Scientist: The target is 2-amino-4-hydroxy-6-hydroxymethyldihydropteridine pyrophosphokinase from Epilithimonas.

Target sequence: MSYNDVILLLGSNINNPENNVKDALLEIEKKVGAIIAKSRVISTKPVEFDSFNIFCNIAIRIKTQFSPFRLLAEIKTIERSMGRLQDSSDLGVYNDRIIDIDIILYNNIRFISRKLVIPHAKNLYERDFAIGIIKQVQ

Starting minibinder: MKLKIVVDTKPGEITIRDSLNGKIILVVKKVGDDLTVVVPPSKDDPETQLALDFLYNESMKIVKIWAANQ

A model of the two together, with the target as the first chain:
């Protein structure tokens, strides 16, 4: 059996974002694969908000047996299951997700399909906050 | 249904097709040590996506052997 070397970027900005990230990491280790490295967590407050909604992001490096297709499907399942906890409010009004999980790198290949493009160019080359924490787990 | 494929190669490129319907399962280009895997568009229904995952996994076994011999 072979393992794939994958970098994921997680983000949350709803309710308790740090706890949402921690919960997602537990689900990933349980359902997807072992976490072998983590970046520091970046926390920022939105300039336009007086609320306690902060942005939290972390990059992780994992080992998984999943193909890119299966990995995407499992990630979407984790995102949906965490978003279902928020759907107990007025349904249909909010489409926000508690957690976003992006596939950044998968082994050293370029993977091009309609649903998934790896490497994730925006987070690797355009978003300064993401570039920094992704480097911590490369 | 049994998996039957046709493998077509040219310098730096391998194409894997489903022999029954002629459709491309994937194309891989190799430049140096870098592989680029391109998967054609497909229907979004769950049955099609499971079949594509199976086809991808079996095709990549062949691709890895081909790439090691480039």
């Amino acid at each position: 059996m072979s393992y794939n070397d994958v970098i994921l970027l997680l983000g949350s900005n709803i309710n308790n974002p740090e706890n949402n990230v921690k919960d997602a990491l537990l689900e990933i280790e349980k359902k997807v694969g072992a976490i072998i490295a983590k970046s520091r967590v970046i926390s920022t407050k939105p300039v336009e908000f007086d609320s306690f909604n902060i942005f939290c992001n972390i990059a992780i490096r994992i080992k998984t047996q999943f193909s890119p297709f299966r990995l995407l499907a499992e990630i979407k399942t984790i995102e949906r299951s965490m978003g279902r906890l928020q759907d107990s409010s007025d349904l249909g009004v909010y489409n926000d997700r508690i957690i976003d999980i992006d596939i950044i790198l998968y082994n050293n290949i370029r993977f091009i399909s309609r649903k998934l493009v790896i490497p994730h160019a925006k987070n690797l080359y355009e978003r300064d906050f993401a570039i920094g924490i992704i480097k911590q787990v490369q | 249904m049994k998996l039957k494929i046709v493998v077509d190669t040219k310098p730096g490129e391998i194409t894997i097709r489903d022999s029954l319907n002629g459709k491309i399962i994937l194309v891989v280009k190799k430049v140096g040590d870098d592989l680029t895997v391109v998967v054609p568009p497909s229907k979004d229904d769950p049955e099609t996506q499971l079949a594509l995952d199976f086809l991808y996994n079996e095709s990549m076994k062949i691709v890895k052997i081909w790439a090691a011999n480039q």

Colleague: Every structure and effect here comes from computer prediction of the interface, not from measurement.

Scientist: What does D34L/V37E/D53E do to the starting binder, our baseline?

Colleague: It greatly impairs predicted binding, leaving no reliable pose. Binder V37, on strand 4, pairs its backbone with target R110 and I112 and rests against F111, while helical D53 hydrogen-bonds to target S67. D34 has no lasting contact. A charge beside the aromatic ring may be costly, though that mutation isn't isolated.

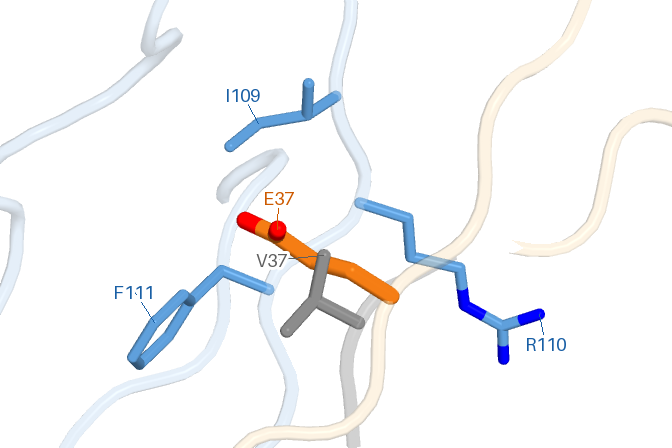
V37E beside target I109, R110 and F111, with the old side chain gray, the new one orange and target residues blue. The close-ups each come from a single predicted structure, whose polar contacts are dashed; the description keeps to bonds found in a majority of the models.

Scientist: Is D53Y/N57R deleterious to binding?

Colleague: Yes, severely, in the prediction. Both helix positions face target S67, which D53 bonds to and N57 only grazes. Bulkier residues might crowd that spot, but the variant can't be placed confidently enough to tell.

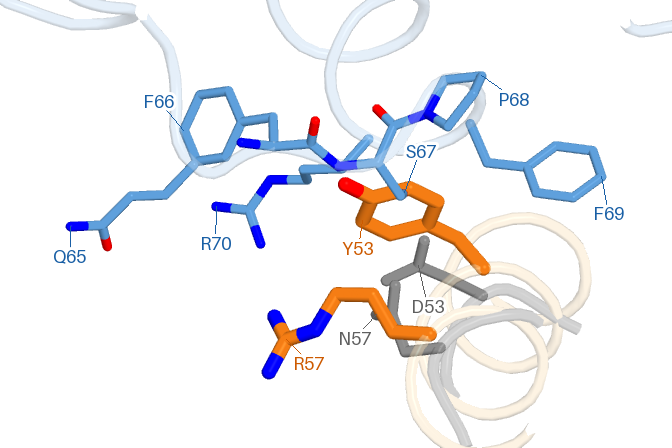
D53Y/N57R laid onto the baseline pose, near target S67, F69 and R70.

Scientist: Is V39L/Y56F bad news for binding?

Colleague: Yes, modelled binding suffers badly, and the pose becomes uncertain. Binder V39 on strand 4 and Y56 on the helix both touch target F69 and F111, and Y56 also meets S67 and P68. Even conservative swaps, adding a carbon and removing a hydroxyl, may upset such shared packing.

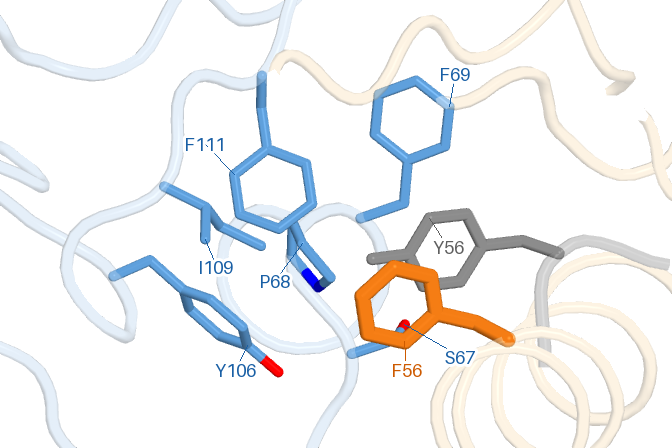
Y56F with target S67, P68, F69 and F111.

Scientist: Does D44S/D53N retain less affinity than the baseline?

Colleague: Yes, far less is predicted, with no dependable pose. Binder loop residue D44 brushes target K115 in the baseline, and D53 bonds to target S67. Removing two negative charges could weaken attraction to this lysine- and arginine-rich site.

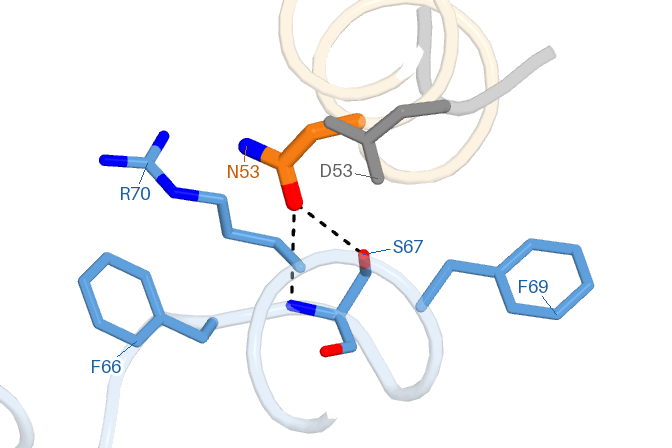
D53N near target S67, F69 and R70.

Scientist: Explain what V39L/D53L does to binding.

Colleague: It sharply impairs computed binding, and no clear pose emerges. Leucine lengthens the side chain facing target F69 and F111, and at binder position 53 it cannot reproduce aspartate's hydrogen bond to target S67. Either could contribute.

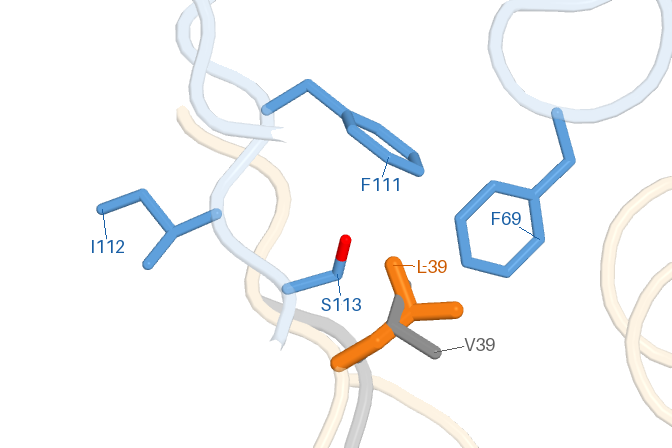
V39L beside target F69, F111, I112 and S113.

Scientist: Is P11K/D33K/S42P deleterious?

Colleague: No, it is predicted to be about neutral, so the baseline stays. All are loop positions: 11 and 33 make no lasting contact, and 42 skims target R114 either way. Binder L35 and V39 gain contact with target I109 and S113, respectively, while V39 and Y56 lose target F111, perhaps an even trade.

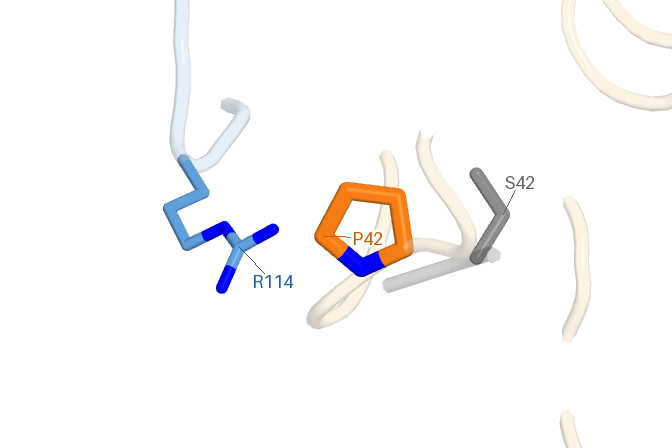
S42P next to target R114.

Scientist: Does L35G/S42D spell trouble?

Colleague: Yes, predicted binding suffers. Binder position 35, on strand 4, loses its backbone bond to target R110, although D42 gains a backbone hydrogen bond to target R114. The pose shifts: binder T36 now pairs with R110, and V37 loses both R110 and F111. Flexible glycine may let the strand slip.

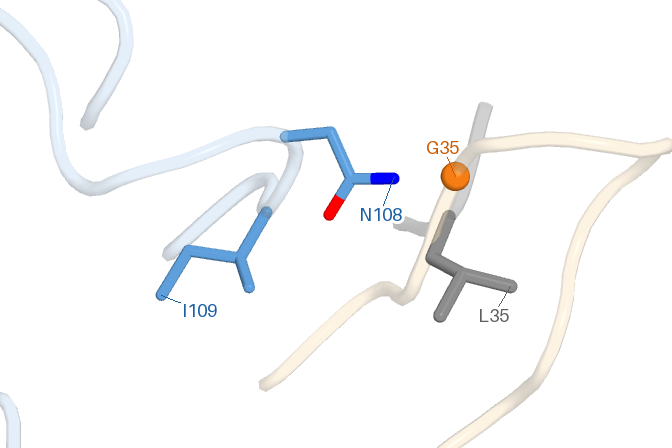
L35G near target N108 and I109.

Scientist: Does Q49L/A51Y hold less affinity than the baseline?

Colleague: No, its expected affinity is about the same. Neither helix position engages the target steadily, before or after, so the added hydrophobic surface apparently finds no partner. The baseline is unchanged.

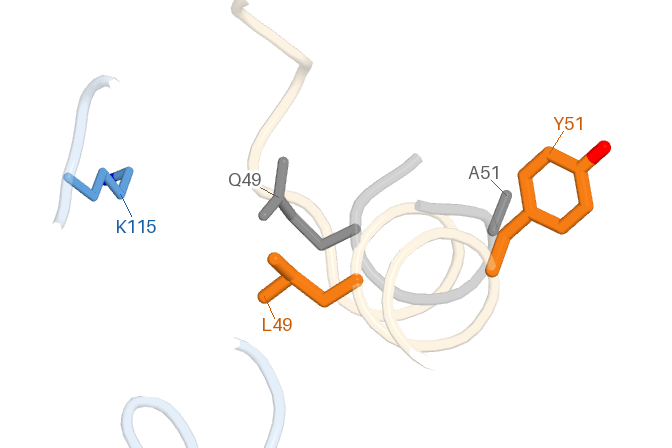
Q49L/A51Y with target K115.

Scientist: How does L35I/V37L/V38L affect binding?

Colleague: It greatly impairs modelled binding. Strand 4 keeps its backbone bonds, position 38 still rests on target I112, and I35 and L37 add contact with target I109. Binder Y56 loses target F111, but the contacts don't readily explain so large a drop.

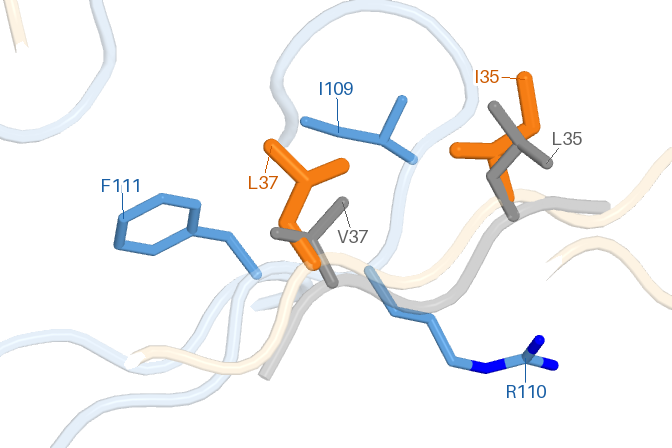
V37L and L35I along target I109, R110 and F111.

Scientist: Is L35Q/L52V/Y56Q harmful?

Colleague: Yes, it is predicted to be very harmful, with no trustworthy pose. It replaces the binder's aromatic ring against target P68, F69 and F111, shortens helical L52 near F69, and makes strand position 35 polar. Lost hydrophobic surface is one possible cause.

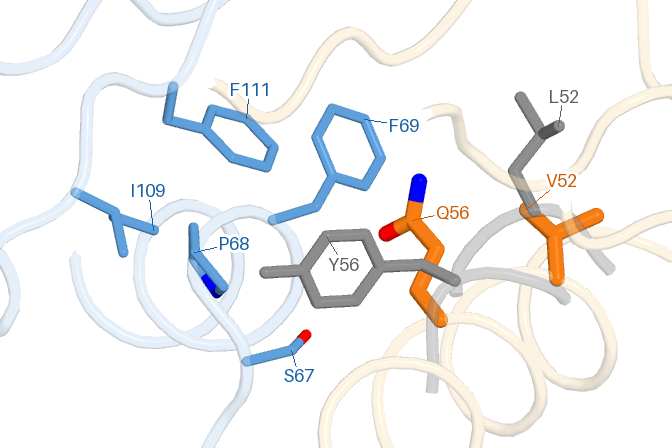
Y56Q and L52V facing target S67, P68, F69 and F111.

Scientist: Frankly, is T36L/V39G/S42Q bad news?

Colleague: Yes, computed binding falls steeply and the placement is unreliable. In the baseline, binder T36 lies against target R110, and S42 hardly reaches target R114. Glycine at 39 removes the side chain touching target F69 and F111 and may loosen the strand, making it a plausible suspect.

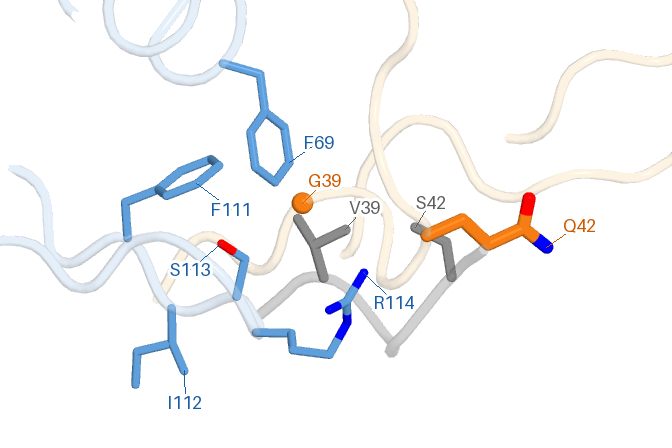
V39G and S42Q with target F69, F111 and R114.

Scientist: Does E58K/A68K retain less affinity?

Colleague: Yes, less is predicted. Neither helix position has a steady target contact in either design, so contacts offer no explanation. Extra positive charge might be unfavorable near this basic site.

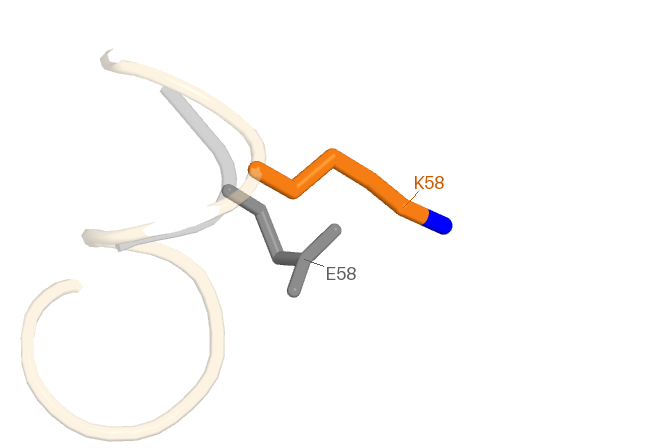
E58K with the old binder laid onto the new pose and no target residue close enough to draw.

Scientist: What does L35D/S42H do to binding?

Colleague: It enhances predicted binding and becomes the baseline. Binder D35 keeps the backbone bond to target R110, which doesn't require leucine. H42 gives up serine's faint touch on target R114, and binder D34 now rests against target N108. Neither mutation can be credited alone.

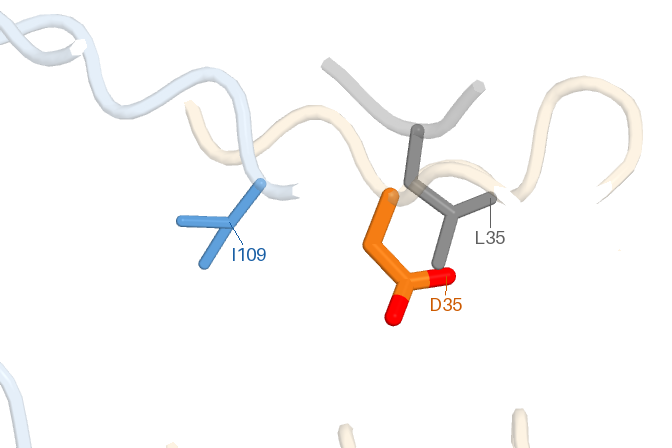
L35D beside target I109.

Scientist: Is D34E/D44G/L52F deleterious to this new baseline?

Colleague: Yes, strongly, by prediction. Binder position 34 moves from target N108 to R110, and 52 keeps touching target F69. Glycine removes the salt bridge that D44 makes with target K115 in this baseline, which may account for part of the loss.

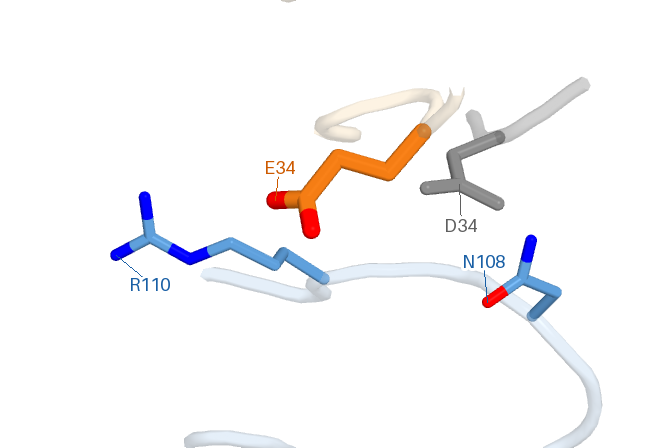
D34E with target N108 and R110.

Scientist: Is V39S/L52M bad news?

Colleague: Yes, expected binding drops. Binder S39 keeps the backbone bond to target I112 and contact with F69, but loses F111 and S113. M52 still meets F69, joined by binder L26. Small, polar serine probably fills this hydrophobic spot less well than valine.

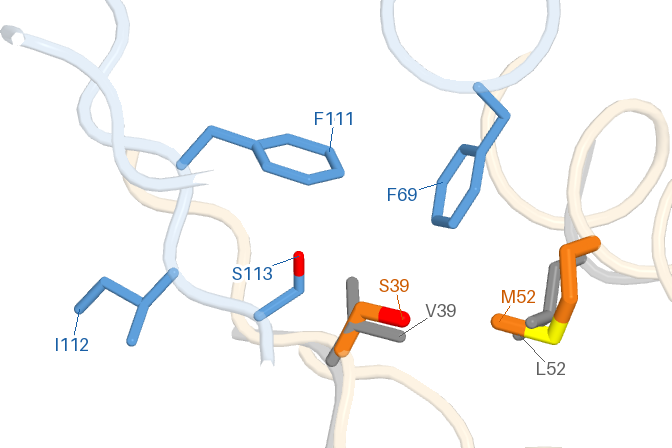
V39S/L52M near target F69, F111, I112 and S113.

Scientist: Does D34F/D44Y/D53Y keep less affinity than the baseline?

Colleague: Yes, far less in the model, and the pose is different. Binder F34 reaches beyond target N108 to L105, R110 and P119, but neither tyrosine finds a stable partner. The new packing apparently can't offset losing the salt bridge to target K115 and the hydrogen bond to S67.

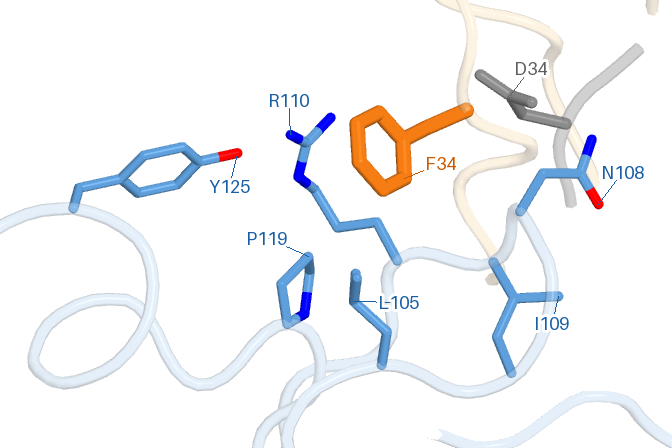
D34F among target L105, N108, R110 and P119.

Scientist: Explain the effect of T36Q/V37W/D53T.

Colleague: It severely impairs predicted binding, leaving no credible pose. The original side chains meet target R110, F111 and S67, respectively. Tryptophan may be too large for valine's place in the paired strand, and threonine may miss aspartate's hydrogen bond.

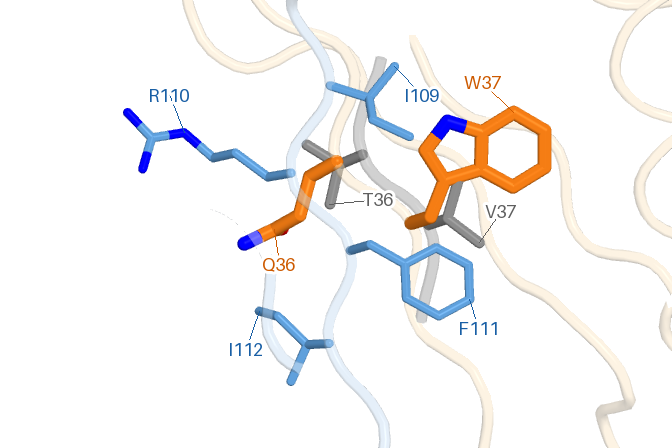
V37W and T36Q along target R110, F111 and I112.

Scientist: Is L3D/D35L/Y56E deleterious to binding?

Colleague: No, it is predicted to be highly advantageous, and becomes the baseline. Binder loop position 3 still has no steady contact. Restored L35 keeps its backbone bond to target R110 and leans on I109. Where Y56 rested on target S67, P68 and F69, E56 hydrogen-bonds to S67 and the F69 backbone while still touching F69. A carboxylate suits the exposed backbone NH groups at a helix's start, which may be the attraction here.

Binder D53 switches from target S67 to a salt bridge with K115, which binder Q49 also bonds to. Binder D44 moves its salt bridge to target R114, and D34 leaves target N108. The mutations arrive together, so none earns sole credit.

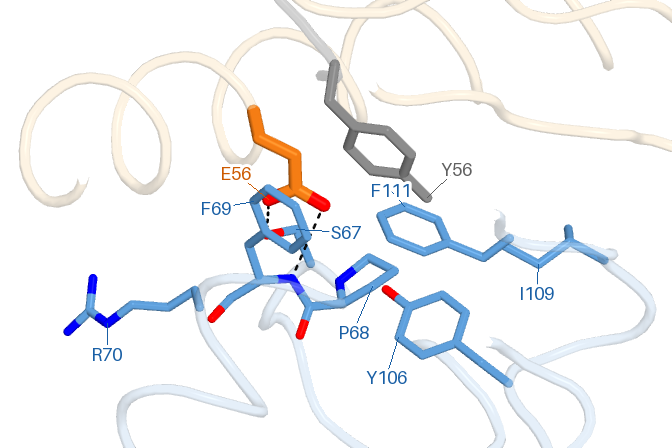
Y56E with target S67, P68, F69 and R70.

Scientist: Which design is best overall?

Colleague: That one, with far better predicted binding than the start. It carries L3D/S42H/Y56E, position 35 having returned to leucine.

Final sequence: MKDKIVVDTKPGEITIRDSLNGKIILVVKKVGDDLTVVVPPHKDDPETQLALDFLENESMKIVKIWAANQ

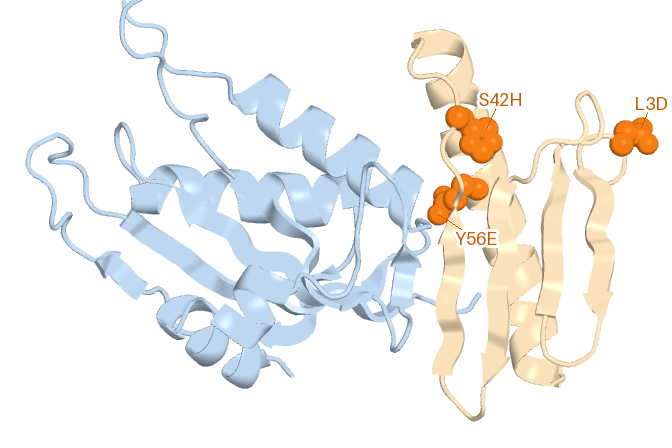
The final complex, target pale blue and binder pale orange, with side chains that differ from the start as orange spheres.

Scientist: What does this target want from a binder?

Colleague: The predictions favor a strand whose backbone pairs with target R110 and I112 through binder positions 35, 37 and 39. Compact valines at 37 to 39 fit against target F69, F111 and I112, while 35 accommodates leucine or aspartate.

Around that strand, they favor polar partners: binder E56 and N57 at target S67, acidic D44 and D53 opposite target R114 and K115, and binder K64 bonding to target S2 and N4. Hydrophobic binder L52 and M60 cover target F69 and P68.

They disfavor variants that put glycine in the strand, replace V37 or V39, remove D44 or D53, or add positive charge to the helix. Every variant combines mutations, so these position-by-position preferences remain inferences.